The target is the abortive phage resistance protein AbiP from Erythrobacteraceae, or possibly one domain of it. Its site is a mostly helical surface of aromatic and aliphatic side chains, bordered by polar residues and short loops.

Target sequence: MVYFLRHRGAAGMMRSWEKTYEKYQNDLGHYFRFLYHLVRYVDRSATDEKHFYIQILRATLSESELILIAVNCCYGEGRDKFKKLVEDHALLHNLSEKAQREFDLGKMMGSGAFGA

Starting binder, a 93-residue miniprotein: GEKEIRDMTMKYLLMSIQNHVKEIKLLVDKEDIEEAEAAINHLETVIRTVKKMLKMPQMPSPKNKKLARKVLKEAKRELKKFKKQLKKVKKRN

Backbone model:
Amino acid sequence: MVYFLRHRGAAGMMRSWEKTYEKYQNDLGHYFRFLYHLVRYVDRSATDEKHFYIQILRATLSESELILIAVNCCYGEGRDKFKKLVEDHALLHNLSEKAQREFDLGKMMGSGAFGA
Amino acid sequence: GEKEIRDMTMKYLLMSIQNHVKEIKLLVDKEDIEEAEAAINHLETVIRTVKKMLKMPQMPSPKNKKLARKVLKEAKRELKKFKKQLKKVKKRN
């Protein structure tokens, strides 16, 4: 999935995302919907353990998954609702600064997404 | 409640494992050694996290516990194949 975003280069980021999404739309759609609902459910929970589950997610999200999340939040369907949850819980904390620059994320995402 | 969060988190991690197995297969087939090895290391981290959650006192539902064991068994089998294939690729290069 993420292979196409990285190996197609930085030119035409929106175009690269559209091609990737079209190719993997069933898998990517299910992935983002499930992750969004999980994070939203944890966010709305009154449990004292919400930070534990968010830390699990941060620790197990690969750079490829972080890039997919970031691009979806900046250029895709995640712009409306998922982006705020990503910013509120610093889900992109482990995303490299190189990737942030490569995909121009600093102008499209609040700094909270990266742990500021 | 927290029981639902545990079950959803387990389902997510199992989905992540299955997706990473597919990605690693593509990388190995294309002989992209560096990316395949990085993806394998990450998959092993997710596998360890699942194993840790299965040992927690507040275990996932019986259905998700059974599914996790099945997914882990399949993922470990695929990892063994990928490592063997990468060893052959490295030998040629």

The binder's first helix lies along target Tyr31, Phe34, Leu38, Tyr41 and Tyr53, while its second meets target Thr60, Leu61 and Ser62. All structures and binding effects here are model predictions, and experiments might show otherwise. Each trial mutates the reference, meaning the best binder so far, and is compared with it.

The first trial combines Glu2Ala, Tyr12Val and Asn19Gln. Glu2 hydrogen-bonds to target Tyr53, Tyr12 sits among target Tyr31, Phe34, Leu35, Leu38 and Leu57, and Asn19 grazes target Tyr31. On this prediction, the mutations would make binding much weaker. Ala2 loses the hydrogen bond, and Val12 no longer reaches Tyr31 or Leu57. Valine probably underfills this hydrophobic pocket, although its effect is not isolated.

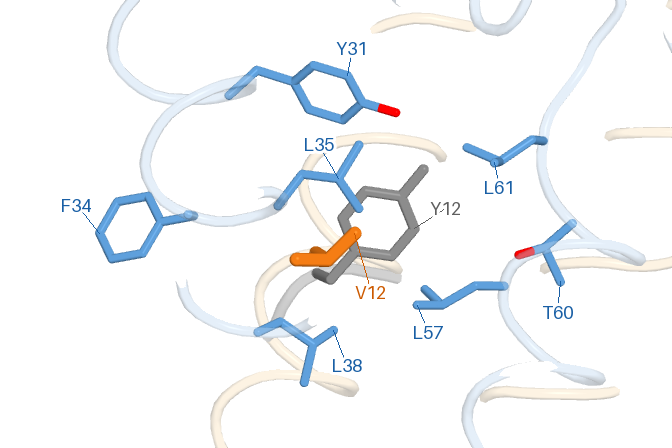
Tyr12Val among target Tyr31, Phe34, Leu35, Leu38 and Leu57, with the old side chain gray, the new one orange and target residues blue. Each close-up shows one of several predicted models, with close polar atoms joined by dashes; the text counts only contacts that most of the models share.

The next trial makes Glu2Ile, Lys11Val and Leu27Glu. Glu2 lies beside target Glu49 and Tyr53, Lys11 rests against target Phe34, and Leu27 has no stable partner on the target. Here the mutations sharply lower predicted binding. The variant cannot be placed reliably on the target, so contacts offer no explanation.

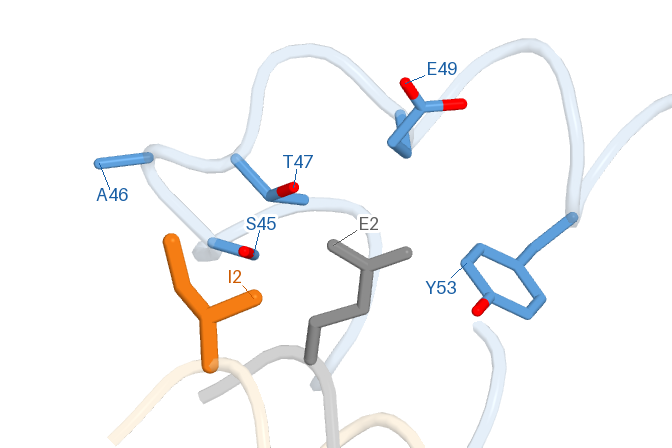
Glu2Ile near target Thr47, Glu49 and Tyr53, with the variant superimposed on the reference pose.

Ile5Val, Asn19Gln and Met56Gln follow. Ile5 nestles among target Tyr41, Val42 and Tyr53, Asn19 brushes target Tyr31, and Met56, in a loop, touches target Phe52. After these mutations, the binder is expected to hold the target more loosely than the reference does. Val5 keeps the same neighbors, but neither glutamine engages the target, and the backbone of binder Gly1 loses its hydrogen bond to target Tyr41. Reduced nonpolar contact at position 5 or 56 may be responsible.

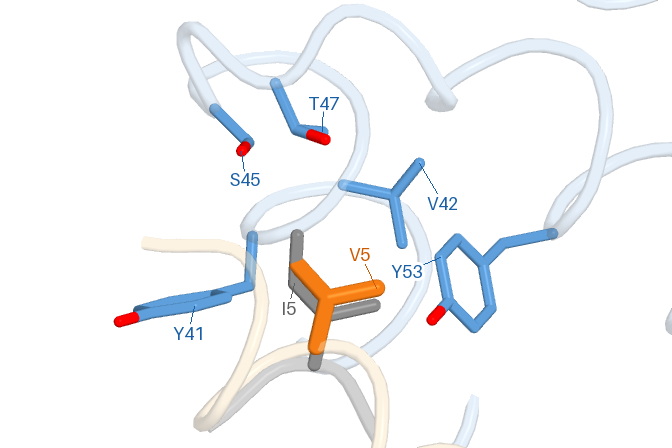
Ile5Val beside target Tyr41, Val42 and Tyr53.

Glu2Leu, Glu4Asp and Lys11Leu alter first-helix residues that contact target Glu49 and Tyr53, Tyr41, and Phe34, respectively. Predicted binding is worse than that of the reference. Leu2 keeps its neighbors but cannot hydrogen-bond to Tyr53, Asp4 gains a hydrogen bond to Tyr41, and Leu11 still meets Phe34. Removing the like-charge pairing of binder Glu2 with target Glu49 is apparently not enough to help this combination.

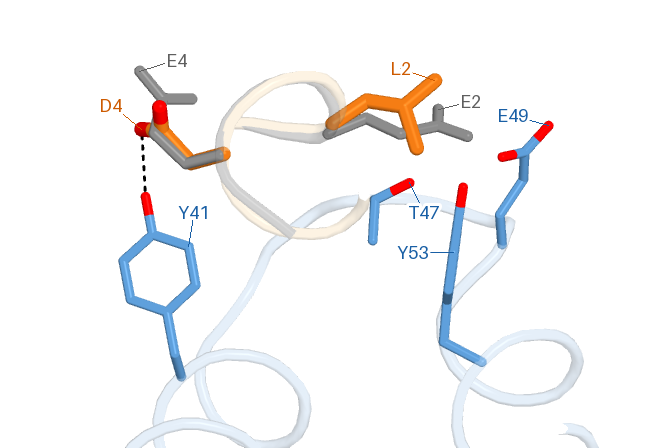
Glu2Leu and Glu4Asp near target Tyr41, Glu49 and Tyr53.

Ile5Gln, Met8Val and Lys22Asn are tested together. Ile5 contacts target Tyr41, Val42 and Tyr53, Met8 contacts target His37, Leu38 and Tyr41, and Lys22 makes no lasting contact. For modelled binding, the combination is highly detrimental. No dependable complex emerges. A polar residue at position 5 and a short, branched one at position 8 could each disturb the hydrophobic face of the helix.

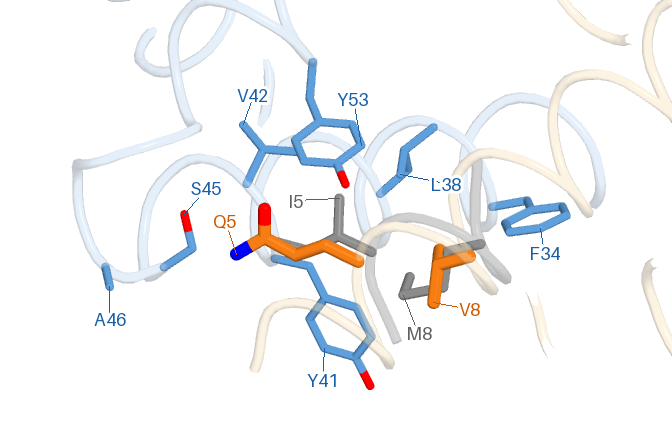
Ile5Gln and Met8Val near target Leu38, Tyr41, Val42 and Tyr53.

Gln58Arg changes a loop residue with no regular contact with the target. The computed interaction keeps about the strength of the reference, which is retained. Arg58 forms a salt bridge with target Glu49, while binder Met15 loses contact with target Tyr31. An exposed charge pair may be worth little because water competes for both partners.

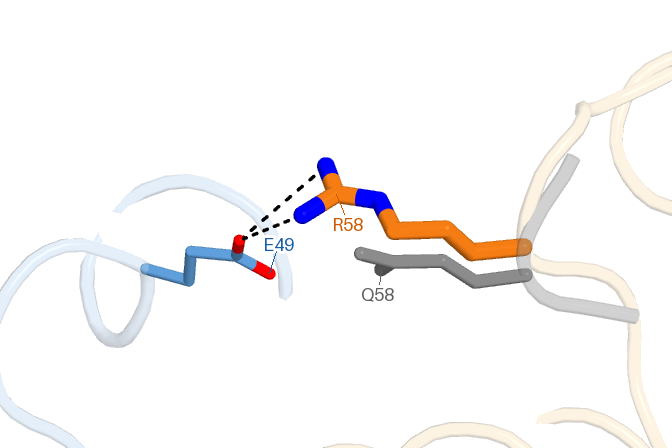
Gln58Arg and target Glu49.

His42Tyr replaces a second-helix residue that lies against target Thr60, Leu61 and Ser62 and hydrogen-bonds to the backbone of Thr60 and Ser62. On this prediction, the mutation would make binding far weaker. Tyr42 still touches Leu61 and Ser62 but loses those bonds, and new polar contacts with target Asp27 and Ser64 elsewhere do not compensate. The larger ring probably cannot present a polar group where the backbone needs it.

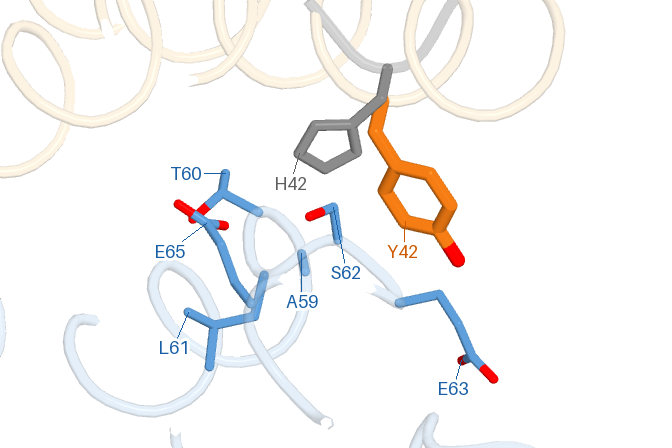
His42Tyr beside target Thr60, Leu61 and Ser62.

Tyr12Met changes the residue in the pocket formed by target Tyr31, Phe34, Leu35, Leu38 and Leu57. Here the mutation lowers predicted binding. Met12 retains most of these neighbors but not Leu57. A flexible chain seems to fill the pocket less well than a flat, rigid ring.

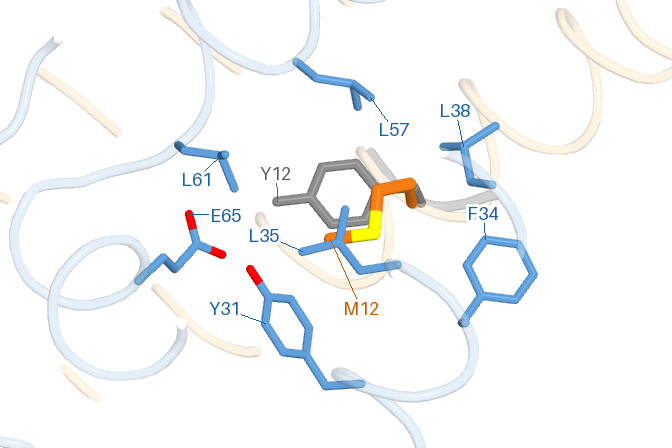
Tyr12Met among target Tyr31, Phe34, Leu35, Leu38 and Leu57.

The next trial combines Glu2Asp, Thr9Leu and Gln58Arg. Glu2 hydrogen-bonds to target Tyr53, Thr9 rests against the same ring, and Gln58 is free of the target. After these mutations, the binder is predicted to hold on more tightly, and this variant becomes the reference. Asp2 hydrogen-bonds to target Thr47 as well as Tyr53, Leu9 reaches target Ile56 and Leu57, and Arg58 only skims target Glu49. Since Gln58Arg alone was neutral, the added hydrogen bond and hydrophobic contact are the likelier causes, though they cannot be separated.

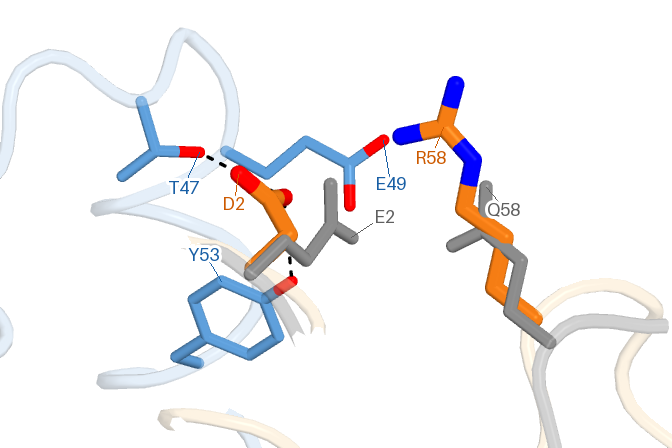
Glu2Asp and Gln58Arg near target Thr47, Glu49 and Tyr53.

His20Gln replaces a first-helix residue that, in the new reference, hydrogen-bonds to target Glu65. Expected binding is on par with that of the reference, and the mutation is not kept. Gln20 contacts target Ser62 instead, while binder Tyr12 picks up a hydrogen bond to Glu65. These polar contacts appear to be interchangeable.

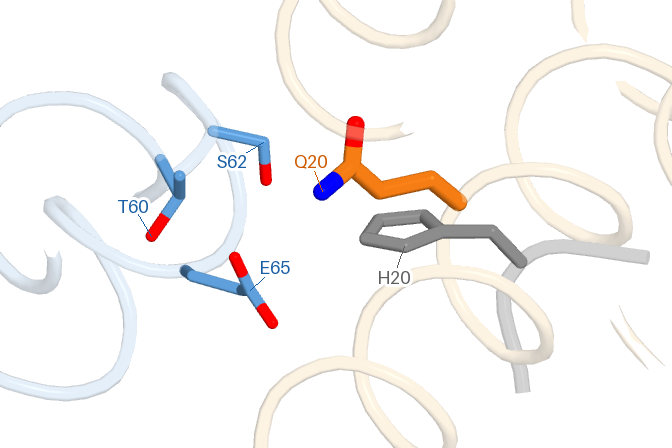
His20Gln near target Ser62 and Glu65.

His42Lys alters the residue hydrogen-bonded to the backbone of target Thr60 and Ser62. As far as predicted binding goes, the mutation is detrimental. Lys42 keeps the same packing partners but bonds to the backbone of target Ala59 and Leu61. Its loss is smaller than that of tyrosine, suggesting that backbone bonding matters and that compact histidine provides it with better geometry.

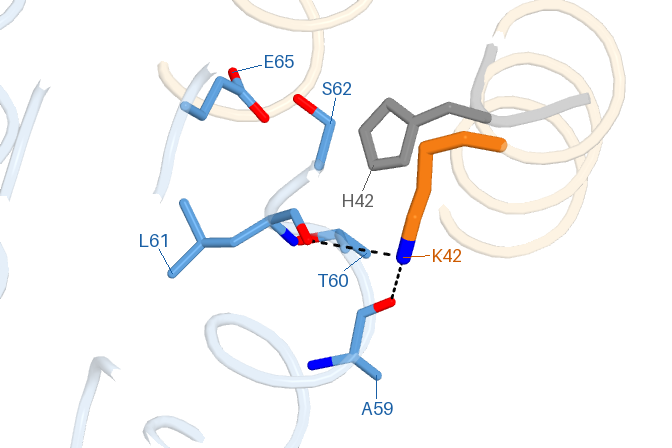
His42Lys beside target Ala59, Thr60, Leu61 and Ser62.

Ile5Thr acts on the residue between target Tyr41, Val42 and Tyr53. The modelled interaction loses a great deal of strength against the reference. Thr5 touches only Tyr53, and binder Asp2 loses its hydrogen bond to target Thr47. A smaller, polar side chain probably leaves this nonpolar recess underfilled and loosens the start of the helix.

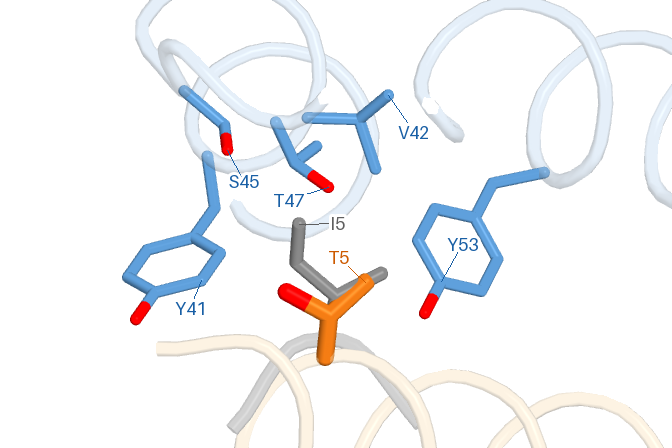
Ile5Thr beside target Tyr41, Val42 and Tyr53.

Arg6Lys exchanges a first-helix residue lying against target Tyr53. On this prediction, the mutation would make binding essentially no different, so Arg6 stays. Lys6 makes the same contact, suggesting that either long, basic side chain can cover the ring.

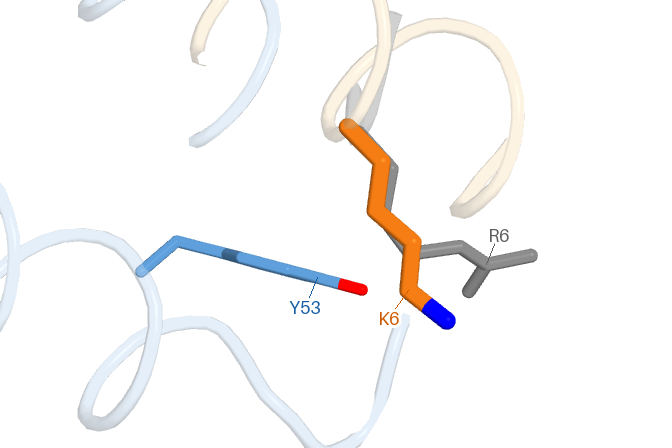
Arg6Lys against target Tyr53.

Leu9Arg, His42Phe and Val46Leu come together. Leu9 contacts target Ile56 and Leu57, His42 bonds to the target backbone at Thr60 and Ser62, and Val46 touches target Thr60. Here the mutations greatly lower predicted binding. The model finds no trustworthy placement. Arginine would bring charge into a hydrophobic patch and phenylalanine cannot make the histidine's hydrogen bonds, but no single cause is established.

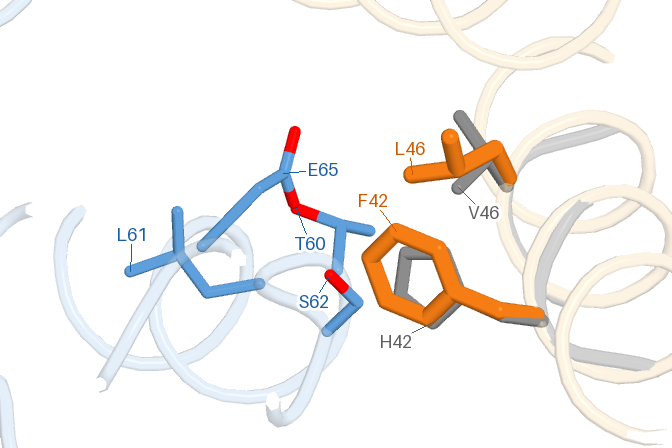
His42Phe and Val46Leu near target Thr60, Leu61 and Ser62, with the variant superimposed on the reference pose.

The following trial makes Ile5Val, Glu23Ala and Lys30Ala. Ile5 contacts target Tyr41, Val42 and Tyr53, Glu23 grazes target Ser64, and Lys30 has no stable target partner. After these mutations, the binder is expected to hold on far more loosely than the reference does. Val5 keeps its neighbors, but binder Asp2 disengages from target Tyr53. Both variants containing Ile5Val fare poorly, which casts suspicion on the shorter side chain, although the contacts do not fully explain so large a loss.

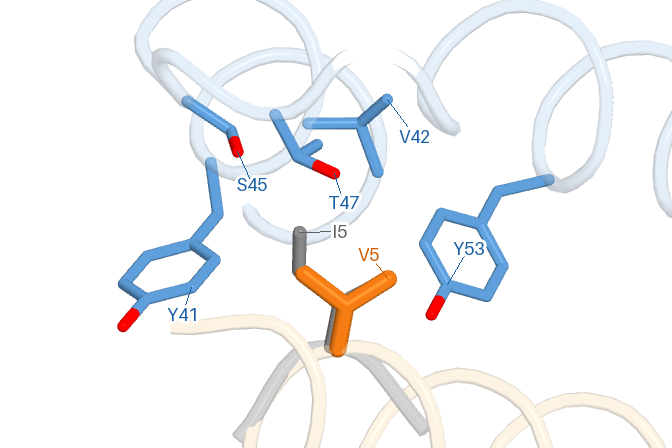
Ile5Val among target Tyr41, Val42, Thr47 and Tyr53.

His20Ala truncates the residue that hydrogen-bonds to target Glu65. Computed binding is comparable to that of the reference, which remains unchanged. Ala20 makes no lasting contact, and binder His42 loses some packing while keeping its backbone hydrogen bonds. Together with His20Gln, this suggests that position 20 contributes little.

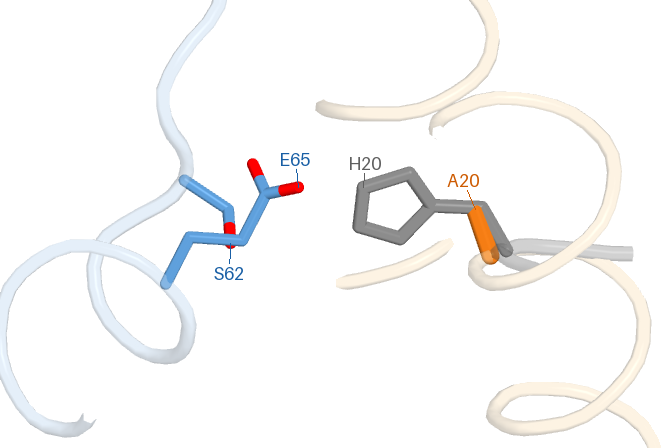
His20Ala near target Ser62 and Glu65.

Tyr12Phe removes the hydroxyl from a ring that now hydrogen-bonds to target Tyr31 and also contacts target Phe34, Leu35, Leu38 and Leu57. For predicted binding, the mutation is beneficial, and it is carried forward as the reference. Phe12 gives up the hydrogen bond but keeps every packing partner and adds target Leu61, while binder Met8 and Leu9 gain contacts with target Phe34 and Leu38, respectively. The pocket seems to prefer a full ring without a polar group to bury.

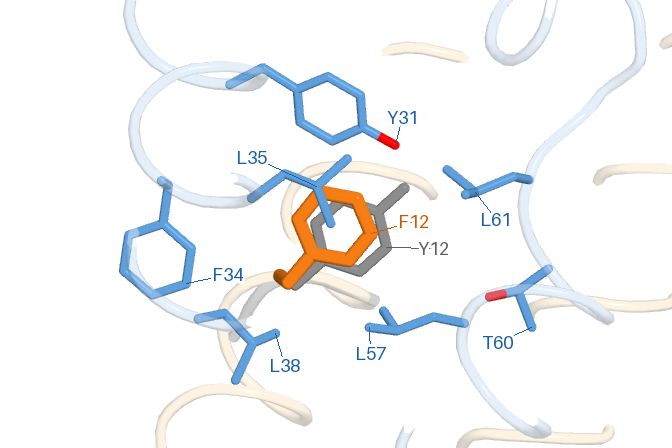
Tyr12Phe among target Tyr31, Phe34, Leu35, Leu38, Leu57 and Leu61.

Thr49Gln lengthens a second-helix residue that rests against target Thr60. The predicted interaction loses strength against the reference. Gln49 still touches Thr60, so the contacts do not account for the decline.

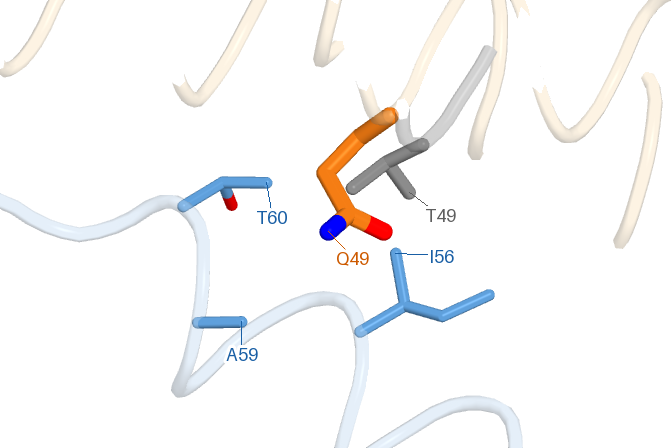
Thr49Gln near target Ile56, Ala59 and Thr60.

The best design overall carries Glu2Asp, Thr9Leu, Tyr12Phe and Gln58Arg. It is predicted to bind far better than the starting design, through a confidently modelled interface.

Final binder sequence: GDKEIRDMLMKFLLMSIQNHVKEIKLLVDKEDIEEAEAAINHLETVIRTVKKMLKMPRMPSPKNKKLARKVLKEAKRELKKFKKQLKKVKKRN

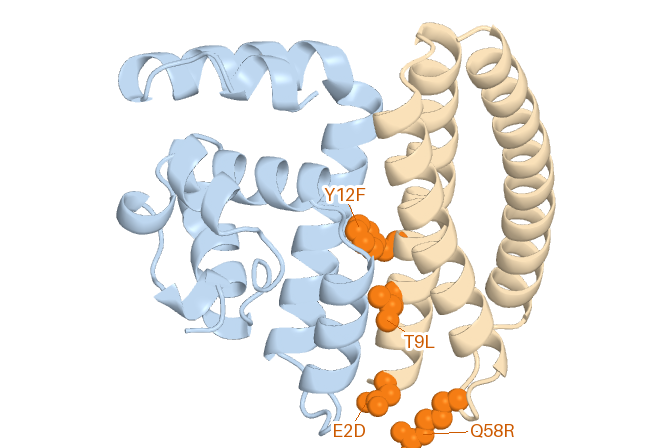
The final complex, with the target pale blue, the binder pale orange and the side chains that differ from the start as orange spheres.

For this target, the predictions favor a hydrophobic helix face built on binder positions 5, 8, 9 and 12. Phenylalanine suits position 12, in the pocket lined by target Tyr31, Phe34, Leu35, Leu38, Leu57 and Leu61. Isoleucine suits position 5, against target Tyr41, Val42 and Tyr53. Met8 and Leu9 complete the face, though neither was tested alone. Polar anchoring comes from His42, bonded to the target backbone at Thr60, and probably from Asp2, bonded to target Thr47 and Tyr53. Position 6 accepts arginine or lysine, position 20 tolerates glutamine or alanine, and a salt bridge from position 58 adds little. The predictions disfavor smaller or polar residues at position 5, nonaromatic residues at 12, tyrosine or lysine in place of His42, and glutamine in place of Thr49.